Side-chain replacements in a minibinder against an Intrasporangium protein tyrosine phosphatase

A histidine, able both to pack against rings and to form hydrogen bonds, stood on a helix at the binding site of the target, a protein tyrosine phosphatase from Intrasporangium. A 67-residue minibinder faced it with two helices.

Target sequence: MAEGDVRFRVLTVCTGNICRSPAAERLIRRVWVDGAAGVEVVSGGTHAMVGEPIQISMAHLLEQSGAYSGEFCAQLLTPQLVERADLVLGMTRRHRAAAVALGPAATGRTFTLREFARLVADGAAEFEPTEDRVESLRRVVELAGSRRRAVLDPAVDDIADPYGRDLEAYHLAFTEISRAVDLVGRVLEGLPVSDPRVVGPAAPSPEEAPPGRRSWGRRRR

Starting binder sequence: MKIRNKEEKERFKKLYERYLKALIKRMERAKEQLKNGEISEEEAKKELKHYKKKILEVLKLYYELFQ

Structure prediction before any mutation:
């Protein structure tokens, strides 16, 4: 896609840019974009393994799900990548913070992936799908931003680094990414978001639960 | 990463072959960068060793899945 044709950019962020953020990039490209004009999805790493392809286990899981894993070179996260993005998605809170540090003006459009999915799902009843995917994406970013609470920043939103660990670590990270991407995809299509097993638990809003109560089973990943 | 049938086996065999080609291409790039003076001999040696190790790891998986 030529630079002048892009109307909406999604940037995913992790550390090495070979496992988590490439998986998110390719799943988002398949699920949210699916060939729609005007949308670009890219990824970067805070300490990228520059030039490397997607890690082979992740590439396998992507292809098994129907997403393309080829034609990829890991790249460093830069201020320019952050500034050009209309939506920035960190795989962890640390990755979100790193993106904000590089581009503070992007704060309002920078989330963790699981945070974003939860906020979009929580606001799904307020969302009306449109034929224009660029406009739909702008609206879900605005929706997520309007629902964010500064005091809620749960560790369970972090997607753990699978690199160098066993195959179960890769499967878990992939599943968490896929579930979050699919949840937003369902909202974009006007489909129900009623299966809590797909999303995993989200931290409740301050109005829904007292501080310190945990309703979710997962911790830092 | 279980392969369940003949069609899936052929599909993933192509994935691993494409992946190996991508690693080899990166080694070739490092050799070219050395010739062009873009990286030092030490940097090139490190890059080649890194990708040779990754190629061996992928080949091991390839034989385990497709033998």
């Amino acid at each position: 896609m030529a630079e002048g044709d892009v109307r909406f950019r999604v940037l995913t962020v992790c550390t090495g840019n070979i496992c988590r953020s490439p998986a998110a990039e390719r799943l988002i490209r398949r699920v949210w974009v699916d060939g729609a004009a005007g949308v670009e999805v890219v990824s970067g790493g805070t300490h990228a393994m520059v030039g490397e392809p997607i890690q082979i286990s992740m590439a396998h899981l992507l292809e098994q799900s129907g997403a393309y894993s080829g034609e990829f070179c890991a790249q460093l996260l830069t201020p320019q990548l952050v500034e050009r993005a209309d939506l920035v998605l960190g795989m962890t809170r640390r990755h979100r913070a790193a993106a904000v540090a590089l581009g503070p003006a992007a704060t309002g459009r920078t989330f963790t992936l699981r945070e974003f999915a939860r906020l979009v799902a929580d606001g799904a009843a307020e969302f009306e799908p449109t034929e224009d995917r660029v406009e739909s994406l702008r609206r879900v970013v605005e929706l997520a931003g309007s629902r964010r609470r500064a005091v809620l920043d749960p560790a369970v939103d972090d997607i753990a680094d699978p690199y160098g660990r066993d195959l179960e670590a890769y499967h878990l990270a992939f599943t968490e990414i896929s579930r979050a991407v699919d949840l937003v995809g369902r909202v974009l299509e006007g489909l129900p978001v009623s299966d809590p097993r797909v999303v995993g638990p989200a931290a409740p809003s301050p109005e829904e639960a007292p501080p310190g109560r945990r309703s979710w089973g997962r911790r830092r990943r | 990463m279980k392969i369940r049938n003949k069609e899936e086996k052929e599909r993933f065999k192509k994935l691993y072959e494409r992946y190996l080609k991508a690693l080899i291409k990166r080694m070739e790039r490092a050799k070219e960068q050395l010739k062009n003076g873009e990286i030092s001999e030490e940097e090139a040696k490190k890059e080649l060793k890194h990708y040779k190790k990754k190629i061996l790891e992928v080949l091991k998986l390839y034989y385990e899945l497709f033998q």

All structures and outcomes were computed by prediction, and none was measured. Each trial was compared with the parent sequence, the best design up to that point, and its replacements were kept only where stated.

Trial 1. Replacing Leu15 with Thr in the binder's first helix greatly worsened predicted binding. Leu15 had rested against target His60 and Glu63, and the variant could not be placed reliably on the target. Threonine is shorter, more polar and less suited to a helix, any of which may have mattered.

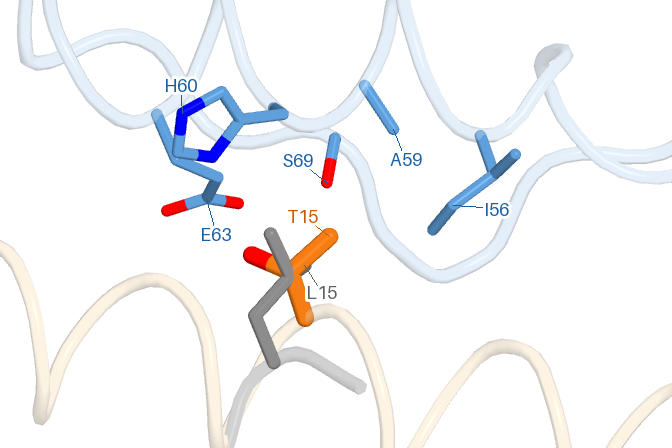
Binder Leu15 to Thr near target His60 and Glu63, with the old side chain gray, the new one orange and target residues blue. These views use one predicted model apiece and draw its polar contacts as dashes; the discussion ignores those that don't recur across predictions.

Trial 2. Changing Leu61 to Arg in the second helix left a much weaker predicted binder. The leucine had grazed target Ile56, whereas the arginine grazed target Leu167, and binder Arg26 lost its packing against target Pro53. A charge was probably unwelcome beside these nonpolar target side chains.

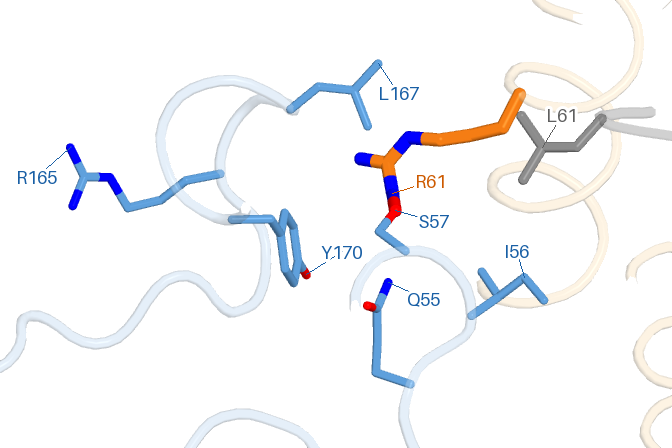
Binder Leu61 to Arg, with target Ile56, Ser57 and Leu167.

Trial 3. The variant with Met1 to Asp, Lys2 to Val and Tyr16 to Gln was predicted to be far less able to bind. In the binder's N-terminal loop, Met1 had touched target Ser57, His60 and Leu167, and the Lys2 backbone had hydrogen-bonded to target Gln64. Tyr16, in the first helix, had lain against target Ile56 and bonded to His60. None of the new residues held a steady contact, and the binder shifted. The damage could not be assigned to one replacement.

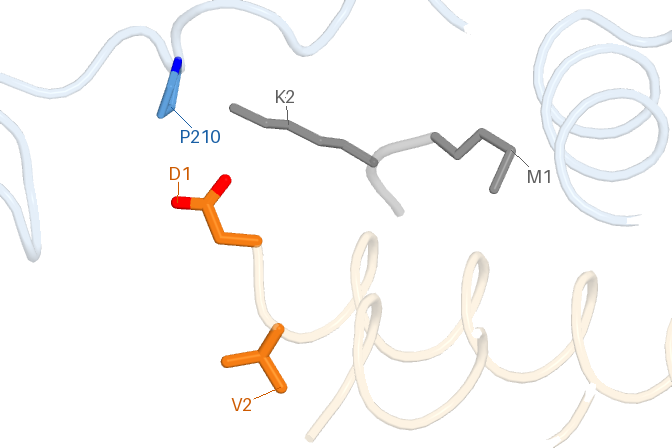
Binder Met1 to Asp and Lys2 to Val, with target Pro210 and the old binder laid onto the new pose.

Trial 4. Introduced together, Arg11 to Glu, Tyr16 to Leu and Tyr51 to Phe severely compromised predicted affinity. In the parent sequence, Arg11 had brushed target Glu63, Tyr16 had bonded to target His60, and Tyr51 had leaned on target Glu52. No dependable complex emerged. Repulsion from Glu63 and loss of the Tyr16 hydroxyl were both plausible causes.

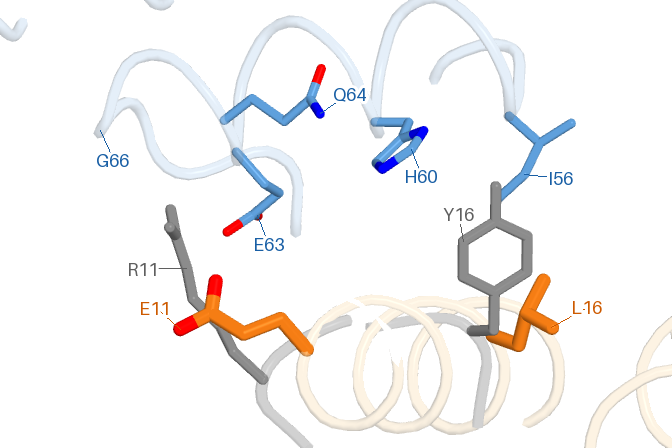
Binder Tyr16 to Leu and Arg11 to Glu, with target Ile56, His60 and Glu63.

Trial 5. Given Tyr19 to Phe in the first helix, binding was expected to diminish. The ring still met target Pro53, Gln55 and Ile56, but hydrogen bonding to the backbone of target Ile54 and Ile56 vanished, and binder Val58 came away from Ile56. The hydroxyl apparently helped to anchor the ring.

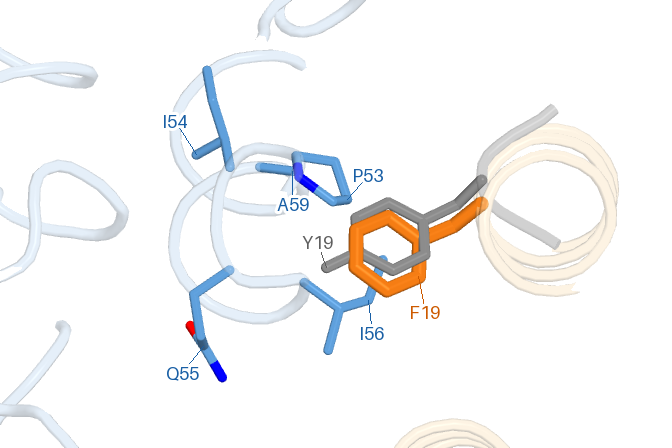
Binder Tyr19 to Phe, with target Pro53, Ile54, Gln55 and Ile56.

Trial 6. The combination of Met1 to Leu, Arg26 to Met and Tyr51 to Gln improved predicted binding. Leu1 kept the methionine's partners and added target Leu61, while binder Leu15 gained target Ile56 and Ala59. Met26 stayed against target Gly51 and Glu52 without the arginine's hydrogen bonds, Gln51 hardly reached Glu52, and binder Tyr19 lost its bonds to the target backbone. Added nonpolar packing may have outweighed these losses, though no replacement was tested alone. All three entered the parent sequence.

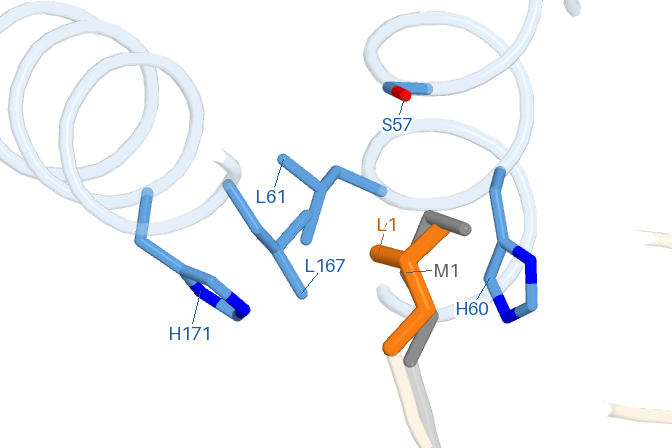
Binder Met1 to Leu, with target Ser57, His60, Leu61 and Leu167.

Trial 7. Changing Leu23 to Trp in the first helix produced a stronger predicted binder. Leu23 had no lasting contact in the parent sequence, but the broad indole reached target Glu52 and Pro53, which probably explained the gain. The binder shifted, restoring the bond from its Tyr19 to the backbone of target Ile54, while its Leu1 left target Ser57, His60 and Leu61. Trp23 was carried forward.

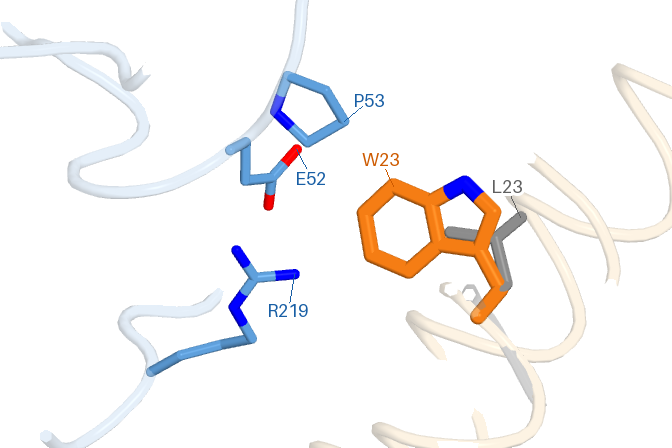
Binder Leu23 to Trp, with target Glu52 and Pro53 and the old binder laid onto the new pose.

Trial 8. The variant with Tyr16 to Arg, Arg29 to Trp and Gln33 to Ile, all in the first helix, was modelled as far less able to bind. Its position on the target was uncertain. Of the old residues, only Tyr16 had made steady contacts, with target Ile56 and His60, so its removal was the likeliest cause, although unproven.

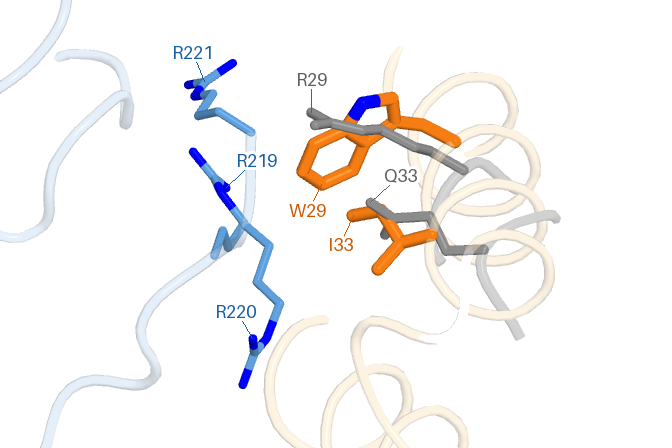
Binder Arg29 to Trp and Gln33 to Ile, with target Arg219, Arg220 and Arg221 and the variant laid onto the earlier pose.

Trial 9. Introduced near the end of the second helix, Leu65 to Tyr lowered predicted affinity. The tyrosine kept the packing against target His60 and Leu167 and added a hydrogen bond to target His171. Other contacts rearranged: binder Trp23 traded target Glu52 for Ile56, and binder Leu1 lost target Leu167. This mixed picture did not clearly explain the decline.

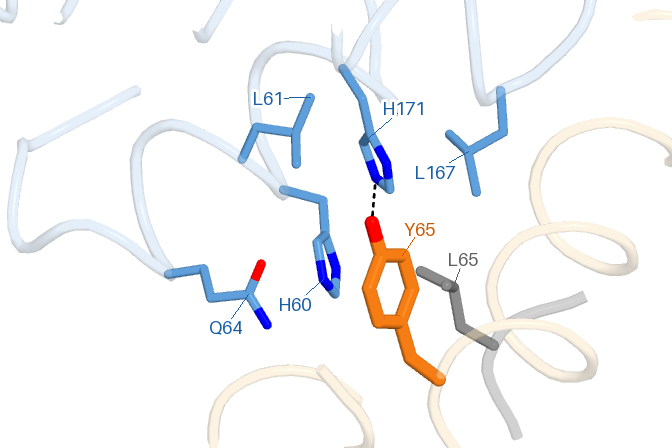
Binder Leu65 to Tyr, with target His60, Leu167 and His171.

Trial 10. Given Ala22 to Phe in the first helix, binding was expected to improve. The alanine had made no steady contact, whereas the phenyl ring settled on target Pro53. Aromatic faces pair well with proline rings, a likely source of the benefit. Binder Leu1 also regained target His60 and Leu61, although binder Leu65 lost target Leu167. Phe22 joined the parent sequence.

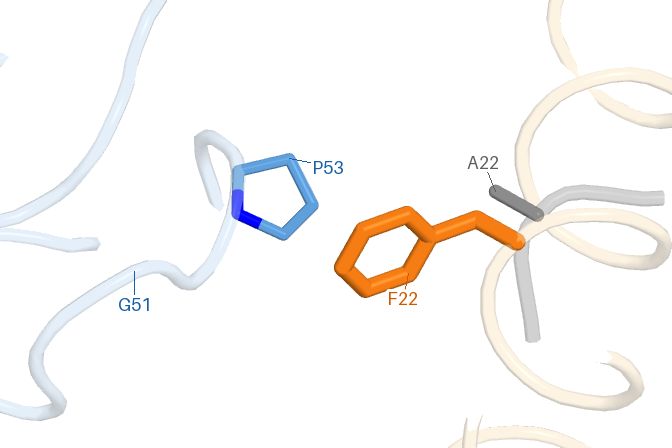
Binder Ala22 to Phe, with target Gly51 and Pro53.

Trial 11. Together, Leu15 to Ile, Trp23 to Phe and Val58 to Lys sharply worsened predicted binding. Leu15 had covered target Ile56 and Ala59, Trp23 target Glu52 and Pro53, and Val58 target Ile56. No trustworthy arrangement was found for the variant. Altered branching, a smaller ring or a charge beside Ile56 could each have contributed.

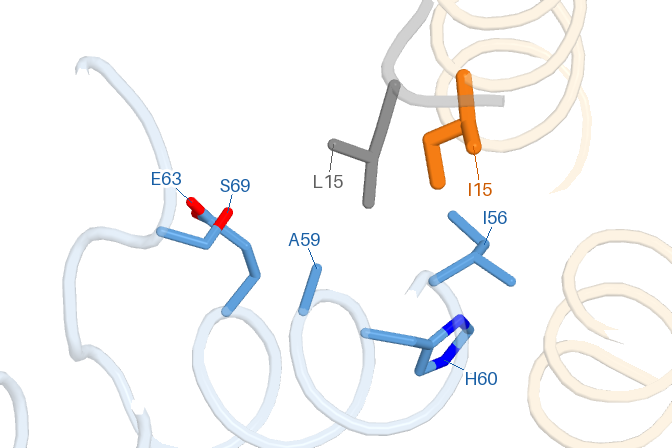
Binder Leu15 to Ile, with target Ile56 and Ala59 and the variant laid onto the earlier pose.

Trial 12. Changing His50 to Leu in the second helix left a weaker predicted binder. The histidine had packed against target Glu52 and hydrogen-bonded to it, while the leucine only skimmed it. Binder Lys54 also stopped packing against target Tyr163. The glutamate's carboxylate seemed to prefer a polar partner here.

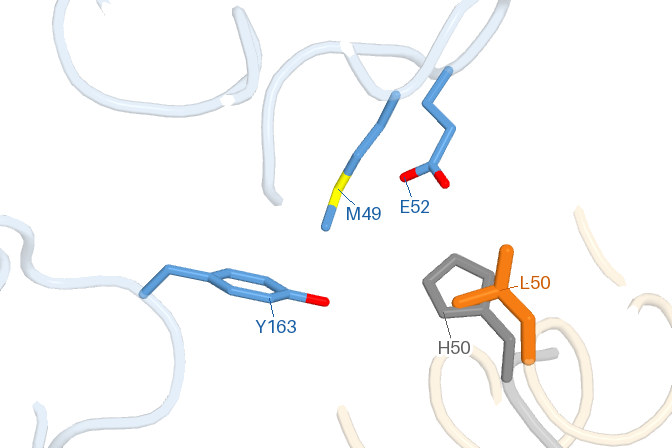
Binder His50 to Leu, with target Met49, Glu52 and Tyr163.

Trial 13. The variant with Arg11 to Met, Phe12 to Trp and Lys54 to Gln was predicted to be much less able to bind. Salt bridges from binder Arg11 to target Glu63 and from binder Lys54 to target Glu52 disappeared, as did the packing of binder Leu1. Trp12 retained the phenylalanine's contacts with target His60, Glu63 and Gln64. The lost charges offered the simplest explanation, but the bulkier ring could not be ruled out.

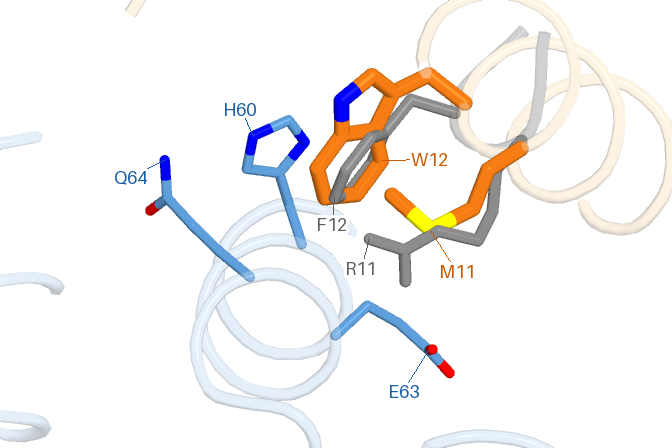
Binder Phe12 to Trp and Arg11 to Met, with target His60, Glu63 and Gln64.

Trial 14. Introduced together, Leu1 to Met, Glu8 to Asn and Phe22 to Leu greatly reduced computed affinity. Met1 exchanged target His60 for His171, Asn8 lost a marginal contact with target Gln64, and Leu22 still met target Pro53. Elsewhere, binder Lys2 lost its bond to target Gln64, and binder Trp23 left target Glu52. These modest changes did not readily account for so large a drop.

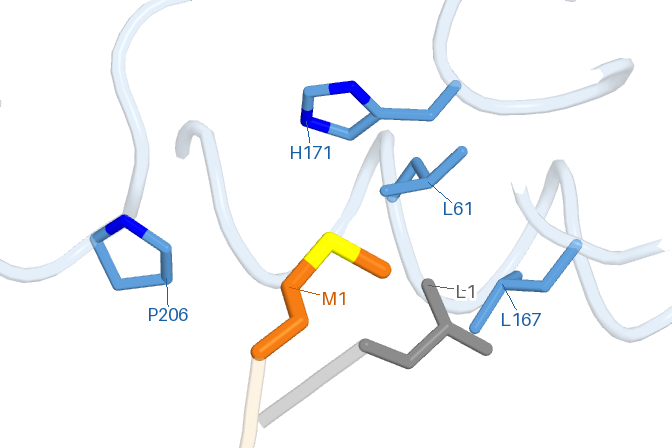
Binder Leu1 to Met, with target Leu61, Leu167 and His171 and the old binder laid onto the new pose.

Trial 15. Given Leu1 to Met, Glu8 to Ile and Phe12 to Pro, binding was expected to diminish. Neither Met1 nor Ile8 held on to the target, and Pro12 only grazed target His60, where the phenylalanine had spanned His60, Glu63 and Gln64. Lost packing and proline's tendency to disturb helices may both have played a part.

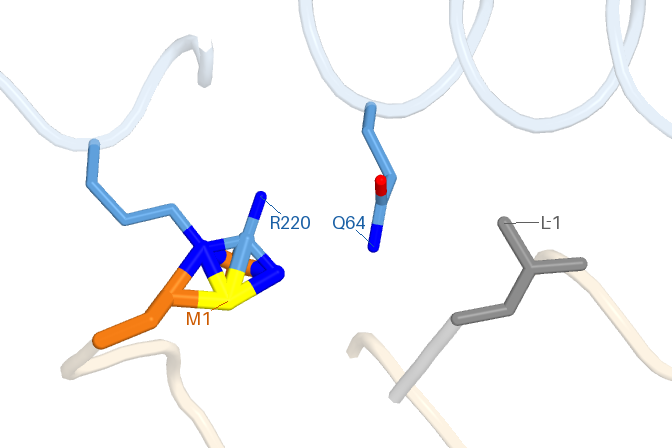
Binder Leu1 to Met, with target Gln64 and Arg220 and the old binder laid onto the new pose.

The best design overall came from trial 10 and was predicted to bind far better than the start, with a confidently modelled interface. It carried Met1 to Leu, Ala22 to Phe, Leu23 to Trp, Arg26 to Met and Tyr51 to Gln.

Final binder sequence: LKIRNKEEKERFKKLYERYLKFWIKMMERAKEQLKNGEISEEEAKKELKHQKKKILEVLKLYYELFQ

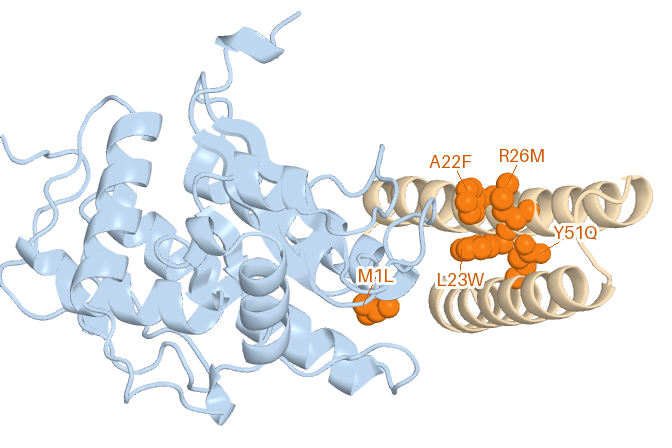
The whole final complex, with the target pale blue, the binder pale orange and side chains that differ from the start as orange spheres.

The predictions favored aromatic binder residues around target Pro53: Phe22, Trp23 and Tyr19, whose hydroxyl reached the target backbone. They also favored binder Leu15 and Leu61 beside target Ile56, and hydrogen-bonding His50 opposite target Glu52. Evidence from combined replacements was less direct, but supported binder Leu1, Phe12 and Tyr16 around target His60, and positive charges at binder positions 11 and 54 facing target Glu63 and Glu52. The predictions went against placing charge near target Ile56, removing the polar partners of those glutamates, and enlarging binder Leu65 to Tyr, even though that added a hydrogen bond.